# Shaping an antibody interface on a bacterial chemotaxis protein

The surface that this antibody Fv covers on its target, a bacterial chemotaxis signal transduction protein, consists mainly of strands and loops, with hydrophobic side chains lying among polar and charged ones. All structures and outcomes described here are computational predictions, not measured results.

Target sequence: MSTQMVVFKLSNEEFAVEVSSVEAIIKLQAITKVPHAPAHVVGVTNLRGNIVPVIDLKKRLSLPATENSQDTRIIVALLQESKVGMVVDAVSQVIEIEDSQIEATPQISTSVESTYIRGIVKVENLLVIMLDLAKIFSDEKSKTQN

Starting Fv: VH: QVQLVQSGAEVKKPGESVKVSCKASGYTLTYNVIHWVRQAPGQGLEWMGWIIAYLGLIQYNEKFKGRVTITADKSTSTAYMELSSLRSEDTAVYYCARTARDNVYWGQGTTVTVSS VL: DIQMTQSPSSLSASVGDRVTITCKASQNIGAYHAWYQQKPGKAPKLLISSENKLASGVPSRFSGSGSGTDFTLTISSLQPEDFATYFCQQTHALSWTFGQGTKVEIK

The two are predicted to dock like this:
Amino acid sequence: MSTQMVVFKLSNEEFAVEVSSVEAIIKLQAITKVPHAPAHVVGVTNLRGNIVPVIDLKKRLSLPATENSQDTRIIVALLQESKVGMVVDAVSQVIEIEDSQIEATPQISTSVESTYIRGIVKVENLLVIMLDLAKIFSDEKSKTQN
Amino acid sequence: QVQLVQSGAEVKKPGESVKVSCKASGYTLTYNVIHWVRQAPGQGLEWMGWIIAYLGLIQYNEKFKGRVTITADKSTSTAYMELSSLRSEDTAVYYCARTARDNVYWGQGTTVTVSS
Amino acid sequence: DIQMTQSPSSLSASVGDRVTITCKASQNIGAYHAWYQQKPGKAPKLLISSENKLASGVPSRFSGSGSGTDFTLTISSLQPEDFATYFCQQTHALSWTFGQGTKVEIK
Repeated sequence: MSTQMVVFKLSNEEFAVEVSSVEAIIKLQAITKVPHAPAHVVGVTNLRGNIVPVIDLKKRLSLPATENSQDTRIIVALLQESKVGMVVDAVSQVIEIEDSQIEATPQISTSVESTYIRGIVKVENLLVIMLDLAKIFSDEKSKTQN
Repeated sequence: QVQLVQSGAEVKKPGESVKVSCKASGYTLTYNVIHWVRQAPGQGLEWMGWIIAYLGLIQYNEKFKGRVTITADKSTSTAYMELSSLRSEDTAVYYCARTARDNVYWGQGTTVTVSS
Repeated sequence: DIQMTQSPSSLSASVGDRVTITCKASQNIGAYHAWYQQKPGKAPKLLISSENKLASGVPSRFSGSGSGTDFTLTISSLQPEDFATYFCQQTHALSWTFGQGTKVEIK
């Protein structure tokens, strides 16, 4: 069984998400800042007539900041029929991997919390960290309301 | 099945406030945009504002700025619109509407009547 | 302020007729518009979304055309359930603006 992945860069590391979770990959475009937004929220943008919030994925994952460049992209992810734009440093490639290539419980310490990691895949001697978008975009503040 | 269920009809006097609820059934509020739109009797549709509940992002129509407050409770999947300092011209049906990938889902509407 | 102006404000038609409703935006909005159907006492129902896409569950007799400032909703063969009021909408801005509506009545 094989899975298609979008591979992208954050802070000089390689990350991936399943193609099935991606609506679009677009260049940076006008983003409207919203007053009092959380720090990881860049703002909102209009994508084909829909308001889509745009987040800084590096800030959401507590990764080092980098400057935007001509390679900067917004990956538009699908989350329970909603859309969220994620700013990434570059989109590297789309690859097809076998499920057997995925190490679901990695023993290697990574820059990202293990709860956000779906697994690790080795691609041409590069380690690619598969992200769990559902966990990344869950409301962590709901835990404190128990 | 996605459904938006709004609170029941309200009769108010000028100067009072009304708070309309919009509960999402069959899913939780996420990063979807919830719009509030009203329709006065025999009139067209008038946009009031939107909220993205999970991020606390809100934009208001400047016409209503200062009188409208849009909020949400993520734990109950409910959005709220409160309109203060009511006037007779605020008599309308108030709708919530959720944008989704391929559709826009509307609540059934809440009739608010403002009479002296 | 993006204004949307519909024409006509009302029309009378018979079952089987081809019905055309137009909408003009006060500025170029690209393809970012929508058409809604509303029956008395009911919430609006999306028919056509941005880029003239037919919404899920909407019959193929409904179609949209145009971009920029001039938009058209067409019902190729009017059915009894199509007697309603129709609204155009711009979604180019973060705000929403609707046309004043077109009432389609039975002749």

Numbering runs sequentially along each chain rather than following an antibody scheme. Binder residues are marked heavy or light, and all others belong to the target.

At the start, heavy CDR2 lies across target V34, A37, V41, V44, I51 and P53 and reaches D139. Heavy CDR1 and CDR3 meet the stretch from L78 to V84, with CDR1 also touching F137, while the light chain sits around N46, R48 and G49. Each round applies its swaps to the baseline, the best design so far.

## Polar contacts at target E81 and N46

Round 1 combines heavy N32Y/light A93H. Heavy N32, in CDR1, hydrogen-bonds to the E81 backbone and rests against S82, while light A93, in CDR3, bonds to N46 through its own backbone. The variant ranks lower. Both new residues merely graze the target, and light Y32 loses G49, although heavy R98 gains a salt bridge to E81. The missing hydrogen bonds are a likely cost, but neither swap can be singled out.

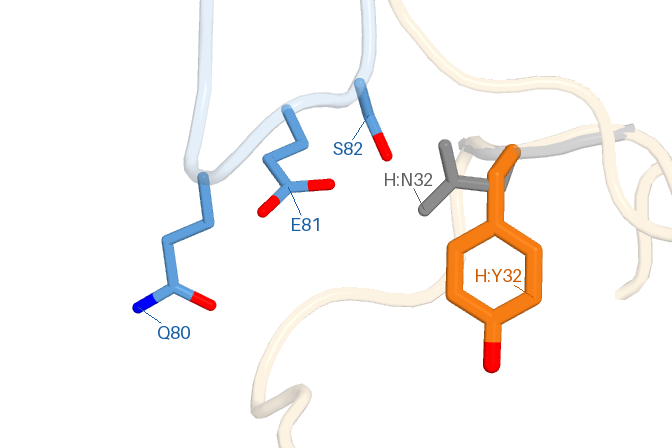
Heavy N32Y is shown with the old side chain in gray, the new one in orange, and target Q80, E81 and S82 in blue. Throughout, dashed lines are the polar contacts of just the one model drawn; the text goes by what most predictions agree on, which may be fewer bonds.

Round 2 tests heavy N32Y/light Y32S, replacing the same asparagine along with a light CDR1 tyrosine that lies against R48 and G49. The calculation strongly disfavors the pair. It yields no reliable placement of the Fv, so new contacts cannot be read. Removing the light-chain ring plausibly compounds the loss of the bond to E81.

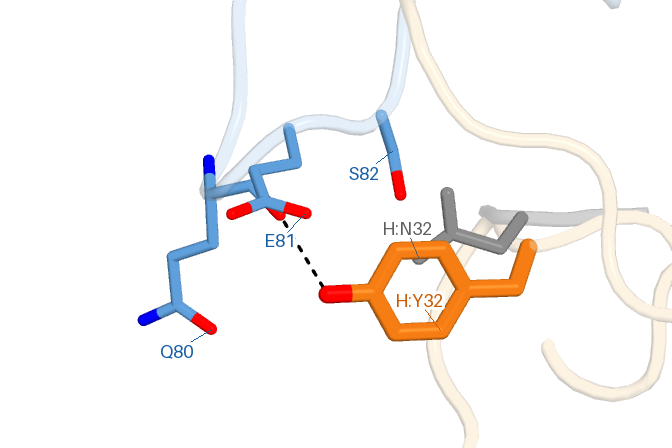
Heavy N32Y appears beside target Q80, E81 and S82.

Round 3 makes light H92Y, at a CDR3 position whose backbone hydrogen-bonds to N46. The ranking is essentially unchanged, and the starting design remains the baseline. Tyrosine keeps the bond, probably because it does not depend on the side chain. Elsewhere, light A93 loses its bond to N46, while heavy Y54 gains one to the S138 backbone and heavy R98 pairs with E81.

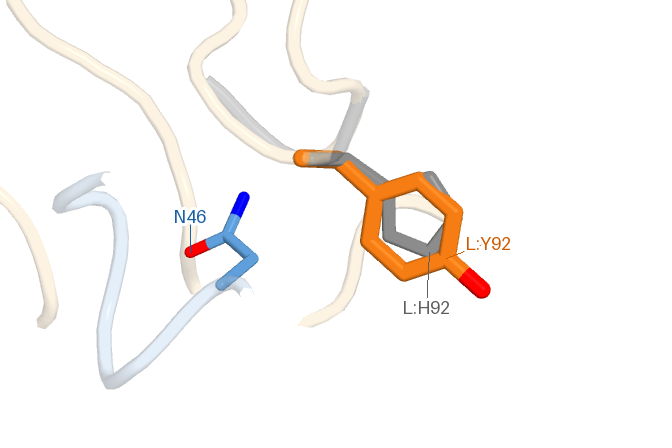
Light H92Y is shown with target N46.

## In and around the hydrophobic face

Round 4 introduces heavy I34V/light A55L, in heavy CDR1 and light CDR2, where neither original residue touches the target consistently. The design ranks higher and becomes the baseline, carrying both swaps forward. The new residues also lack lasting target contacts, and light A93 loses its bond to N46, so the contacts do not explain the gain. An indirect effect on loop support is possible, from either swap or both.

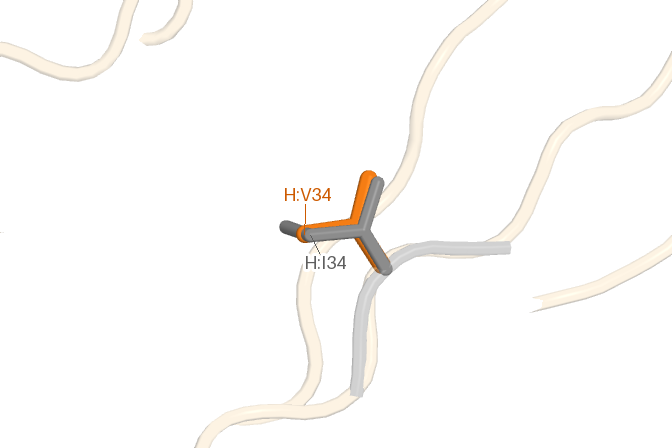
Heavy I34V is shown with no target residue near enough to draw.

Round 5 applies heavy W50S/light L94I. Heavy W50 in CDR2 and light L94 in CDR3 converge on V44 and I51, and the leucine also reaches T32. These swaps are predicted to weaken binding greatly, and no dependable complex emerges. Serine would leave much of the tryptophan's space empty, and isoleucine branches closer to the backbone than leucine, so either could disturb this shared packing.

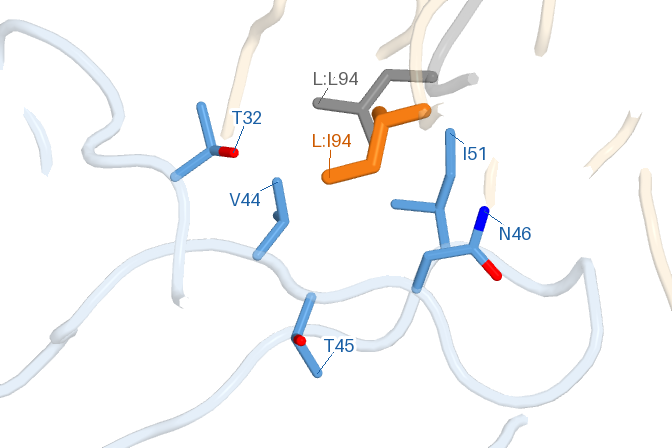
Light L94I sits among target T32, V44, T45, N46 and I51.

In round 6, heavy L57T/light L94V changes that light leucine again, together with a heavy CDR2 leucine covering V34, A37 and V41. The variant ranks far lower, and its position on the target is uncertain. Both replacements are shorter and threonine adds a hydroxyl, which suggests poorer coverage of nonpolar surface at one or both sites.

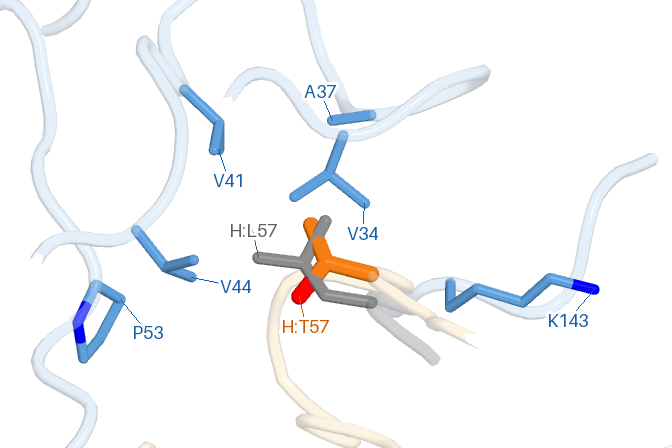
Heavy L57T is drawn with target V34, A37, V41, V44, P53 and K143.

## Heavy-chain loops near target V84 and F137

Round 7 tests heavy Y31T alone. In the baseline, this CDR1 tyrosine lies against V84 and F137 and hydrogen-bonds to the F137 backbone. The modelled interaction gets weaker. Threonine keeps V84 and bonds to S82 but loses F137, apparently because it is too short to span the site.

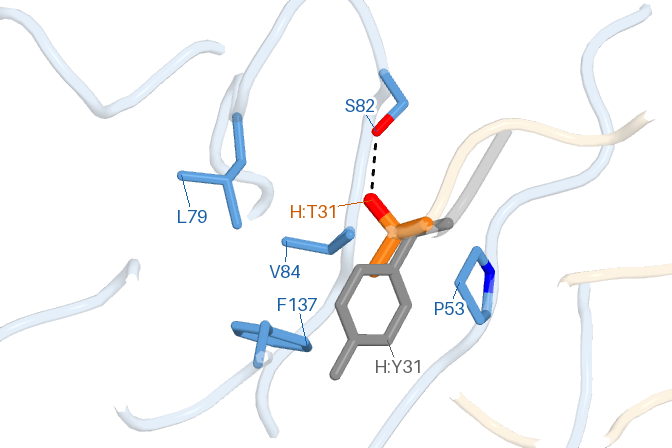
Heavy Y31T is shown near target P53, L79, S82, V84 and F137.

Round 8 replaces the same ring and hydroxyl through heavy Y31I. This swap is computed to be unfavorable. Isoleucine touches L79, S82, V84 and F137, yet cannot supply the hydroxyl's bond. Elsewhere, heavy R101 gains a salt bridge to E81 and light CDR3 adds contacts with N46, while light E51 loses its bridge to R48. Nonpolar contact alone seems insufficient to stand in for tyrosine.

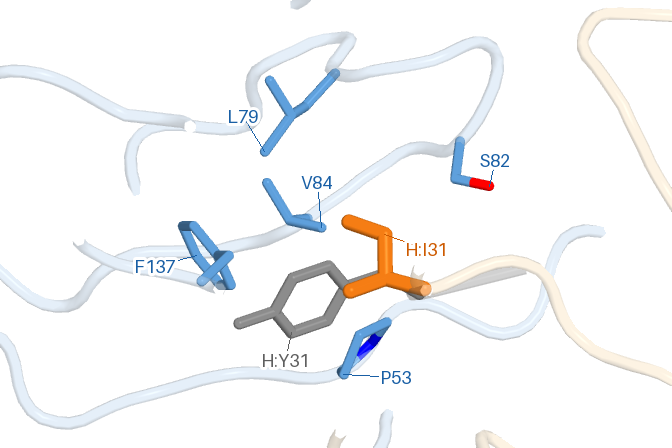
Heavy Y31I appears with target P53, L79, S82, V84 and F137.

Round 9, heavy Y31S/D102Q, alters both the tyrosine facing F137 and a CDR3 aspartate that forms a salt bridge with K83. The pair is heavily disfavored by the calculation, which gives no trustworthy binding geometry. Serine lacks the ring's reach and glutamine lacks the negative charge, and either loss may contribute.

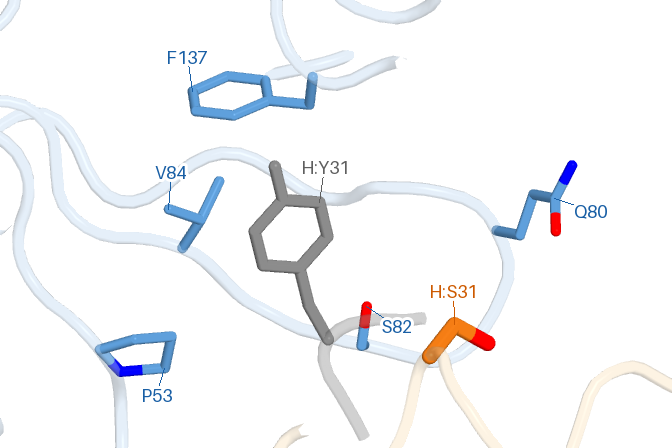
Heavy Y31S is drawn beside target P53, Q80, S82, V84 and F137.

Round 10 makes heavy Y31K/N32R, at neighbors that contact V84 and F137, and E81 and S82, respectively. Predicted binding weakens sharply, and the arrangement of the complex is unresolved. Adjacent long, positive side chains may suit this partly hydrophobic site poorly, despite the nearby acidic residues.

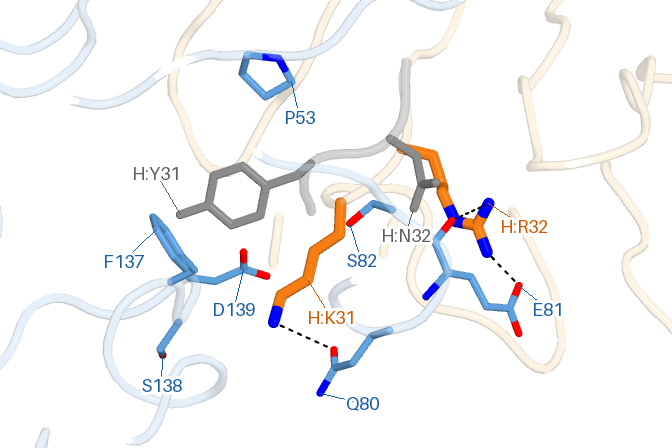
Heavy Y31K/N32R is shown with target P53, Q80, E81, S82, F137, S138 and D139.

Round 11 turns to heavy Y54F in CDR2, where the tyrosine leans on D139. The swap is predicted to strengthen binding and joins the baseline. Phenylalanine lies against V84 and F137 instead, plausibly because a ring without a hydroxyl settles more easily on nonpolar surface. In this new baseline, heavy Y31 contacts L79 and Q80 and bonds to S82 through its own backbone, so a small change appears to redistribute contacts between the loops.

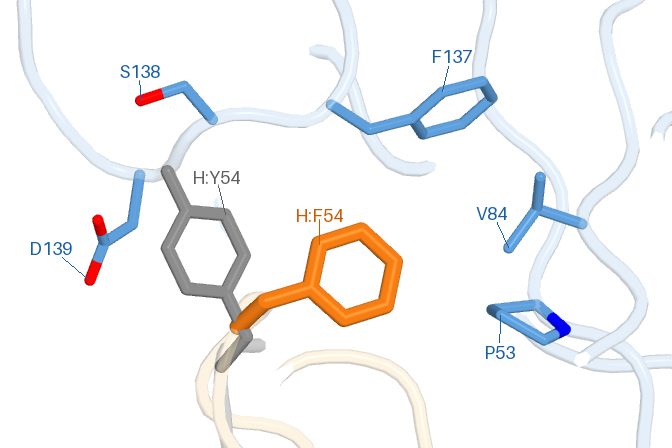
Heavy Y54F appears near target P53, V84, F137, S138 and D139.

## The CDR2 loops and their neighbors

Round 12 combines heavy L57V/A100G. The leucine spans V34, A37 and V41, whereas the CDR3 alanine only brushes E81. The modelled interaction becomes much weaker. Valine retains just V34, glycine still skims E81, and the Fv shifts, with heavy Y31 trading L79, Q80 and S82 for V84. As in round 6, a shorter side chain at heavy 57 may underfill the patch, although added flexibility from glycine could also matter.

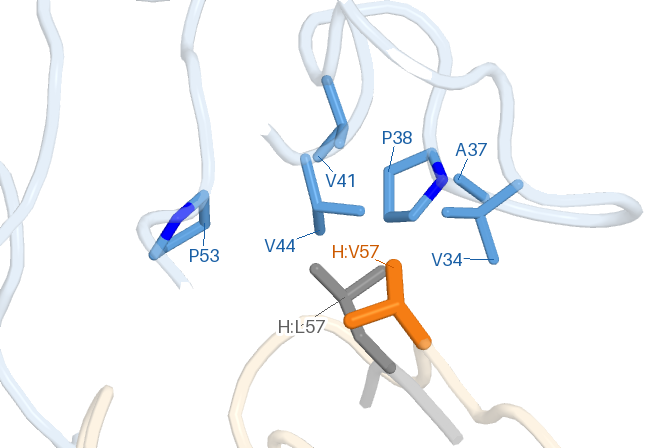
Heavy L57V is shown among target V34, A37, P38, V41, V44 and P53.

Round 13 changes both CDR2 loops with heavy L55R/light S50R. Heavy L55 rests on V41 and P53, while light S50 makes only glancing contact with R48 and G49. The design ranks far below the baseline. Heavy R55 touches P38, H40 and V41 and forms a salt bridge with D139, but leaves P53 and approaches target R60. Light R50 bonds to N50 and the R48 backbone while lying close to target K83. Repulsion between like charges may outweigh the new bonds, especially as heavy F54 loses V84 and heavy L57 loses A37.

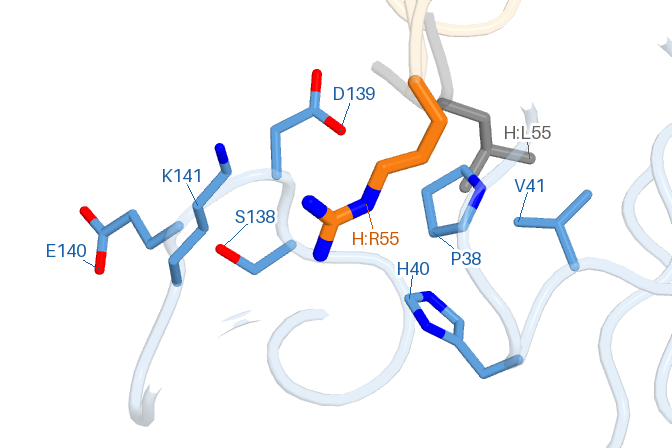
Heavy L55R is drawn with target P38, H40, V41 and S138 through K141.

Round 14 applies heavy Y31D/light S50H, replacing the tyrosine at L79, Q80 and S82 and the serine bordering R48 and G49. The combination is computed to be unfavorable. Aspartate pairs with K141 and histidine lies against R48. However, heavy F54 loses F137, heavy K74 loses its salt bridge to D139, and heavy R101 loses its backbone bond to E81. The new contacts probably do not repay these wider losses.

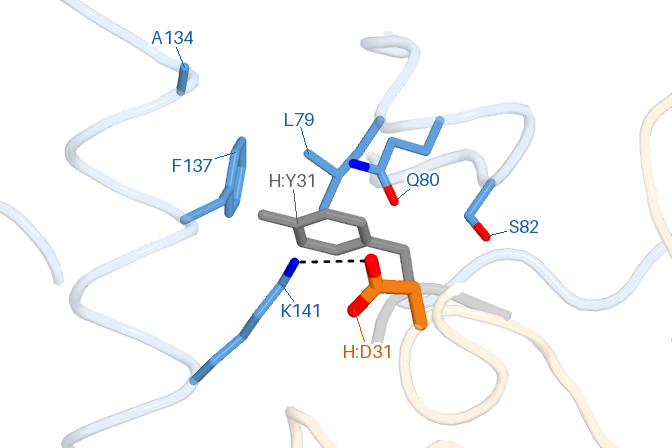
Heavy Y31D appears with target L79, Q80, S82, A134, F137 and K141.

Round 15 pairs heavy R101K/light S50W. The CDR3 arginine engages E81 through packing, a salt bridge and a backbone-to-backbone hydrogen bond, while the serine scarcely reaches R48 and G49. The calculation has no clear preference, so the baseline stands. Lysine keeps the packing and backbone bond without the salt bridge, tryptophan covers G49 and N50, and light A93 and light L94 gain contacts with N46. Both swaps may be tolerated, or their effects may cancel.

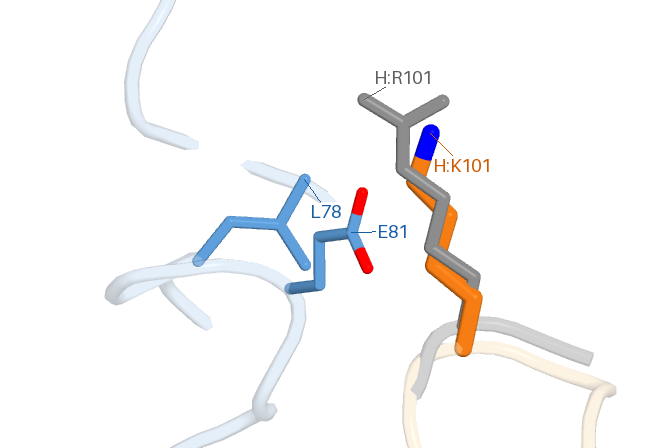
Heavy R101K is shown beside target L78 and E81.

## The assembled interface

The best design carries heavy I34V/Y54F and light A55L. It ranks far higher than the start, although its interface is predicted with only moderate confidence.

Final Fv: VH: QVQLVQSGAEVKKPGESVKVSCKASGYTLTYNVVHWVRQAPGQGLEWMGWIIAFLGLIQYNEKFKGRVTITADKSTSTAYMELSSLRSEDTAVYYCARTARDNVYWGQGTTVTVSS VL: DIQMTQSPSSLSASVGDRVTITCKASQNIGAYHAWYQQKPGKAPKLLISSENKLLSGVPSRFSGSGSGTDFTLTISSLQPEDFATYFCQQTHALSWTFGQGTKVEIK

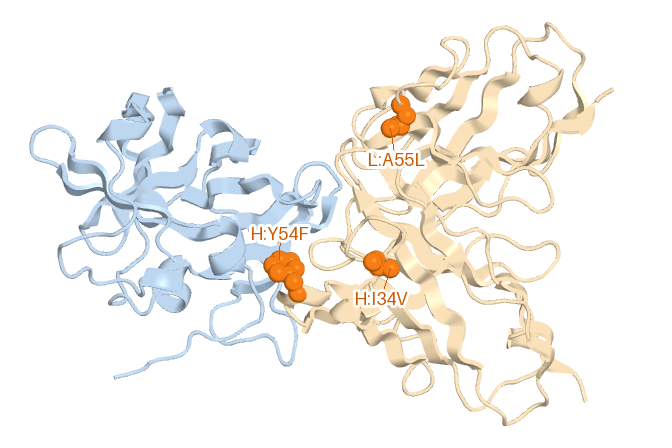
The whole final complex shows the target in pale blue, the binder in pale orange, and the side chains from heavy I34V/Y54F and light A55L as orange spheres.

The predictions favor broad nonpolar coverage of this target: heavy W50 and light L94 over V44 and I51, leucines at heavy 55 and 57 around V41, and phenylalanine at heavy 54 against V84 and F137. Tyrosine is preferred at heavy 31. Single swaps support the choices at heavy 31 and 54, whereas the others rest on paired changes, as does the benefit of heavy V34 with light L55.

Around this core, the favored design keeps a compact polar heavy N32 at S82, an aromatic light Y32 over R48 and G49, and backbone bonds from light CDR3 to N46 and from heavy R101 to E81. Heavy K74 and light E51 complement the charges of D139 and R48. The calculations argue against shortening the hydrophobic side chains that touch the target, placing charge at heavy 31 or bulk at heavy 32, and bringing arginines near target R60 and K83, even where new hydrogen bonds or salt bridges appear.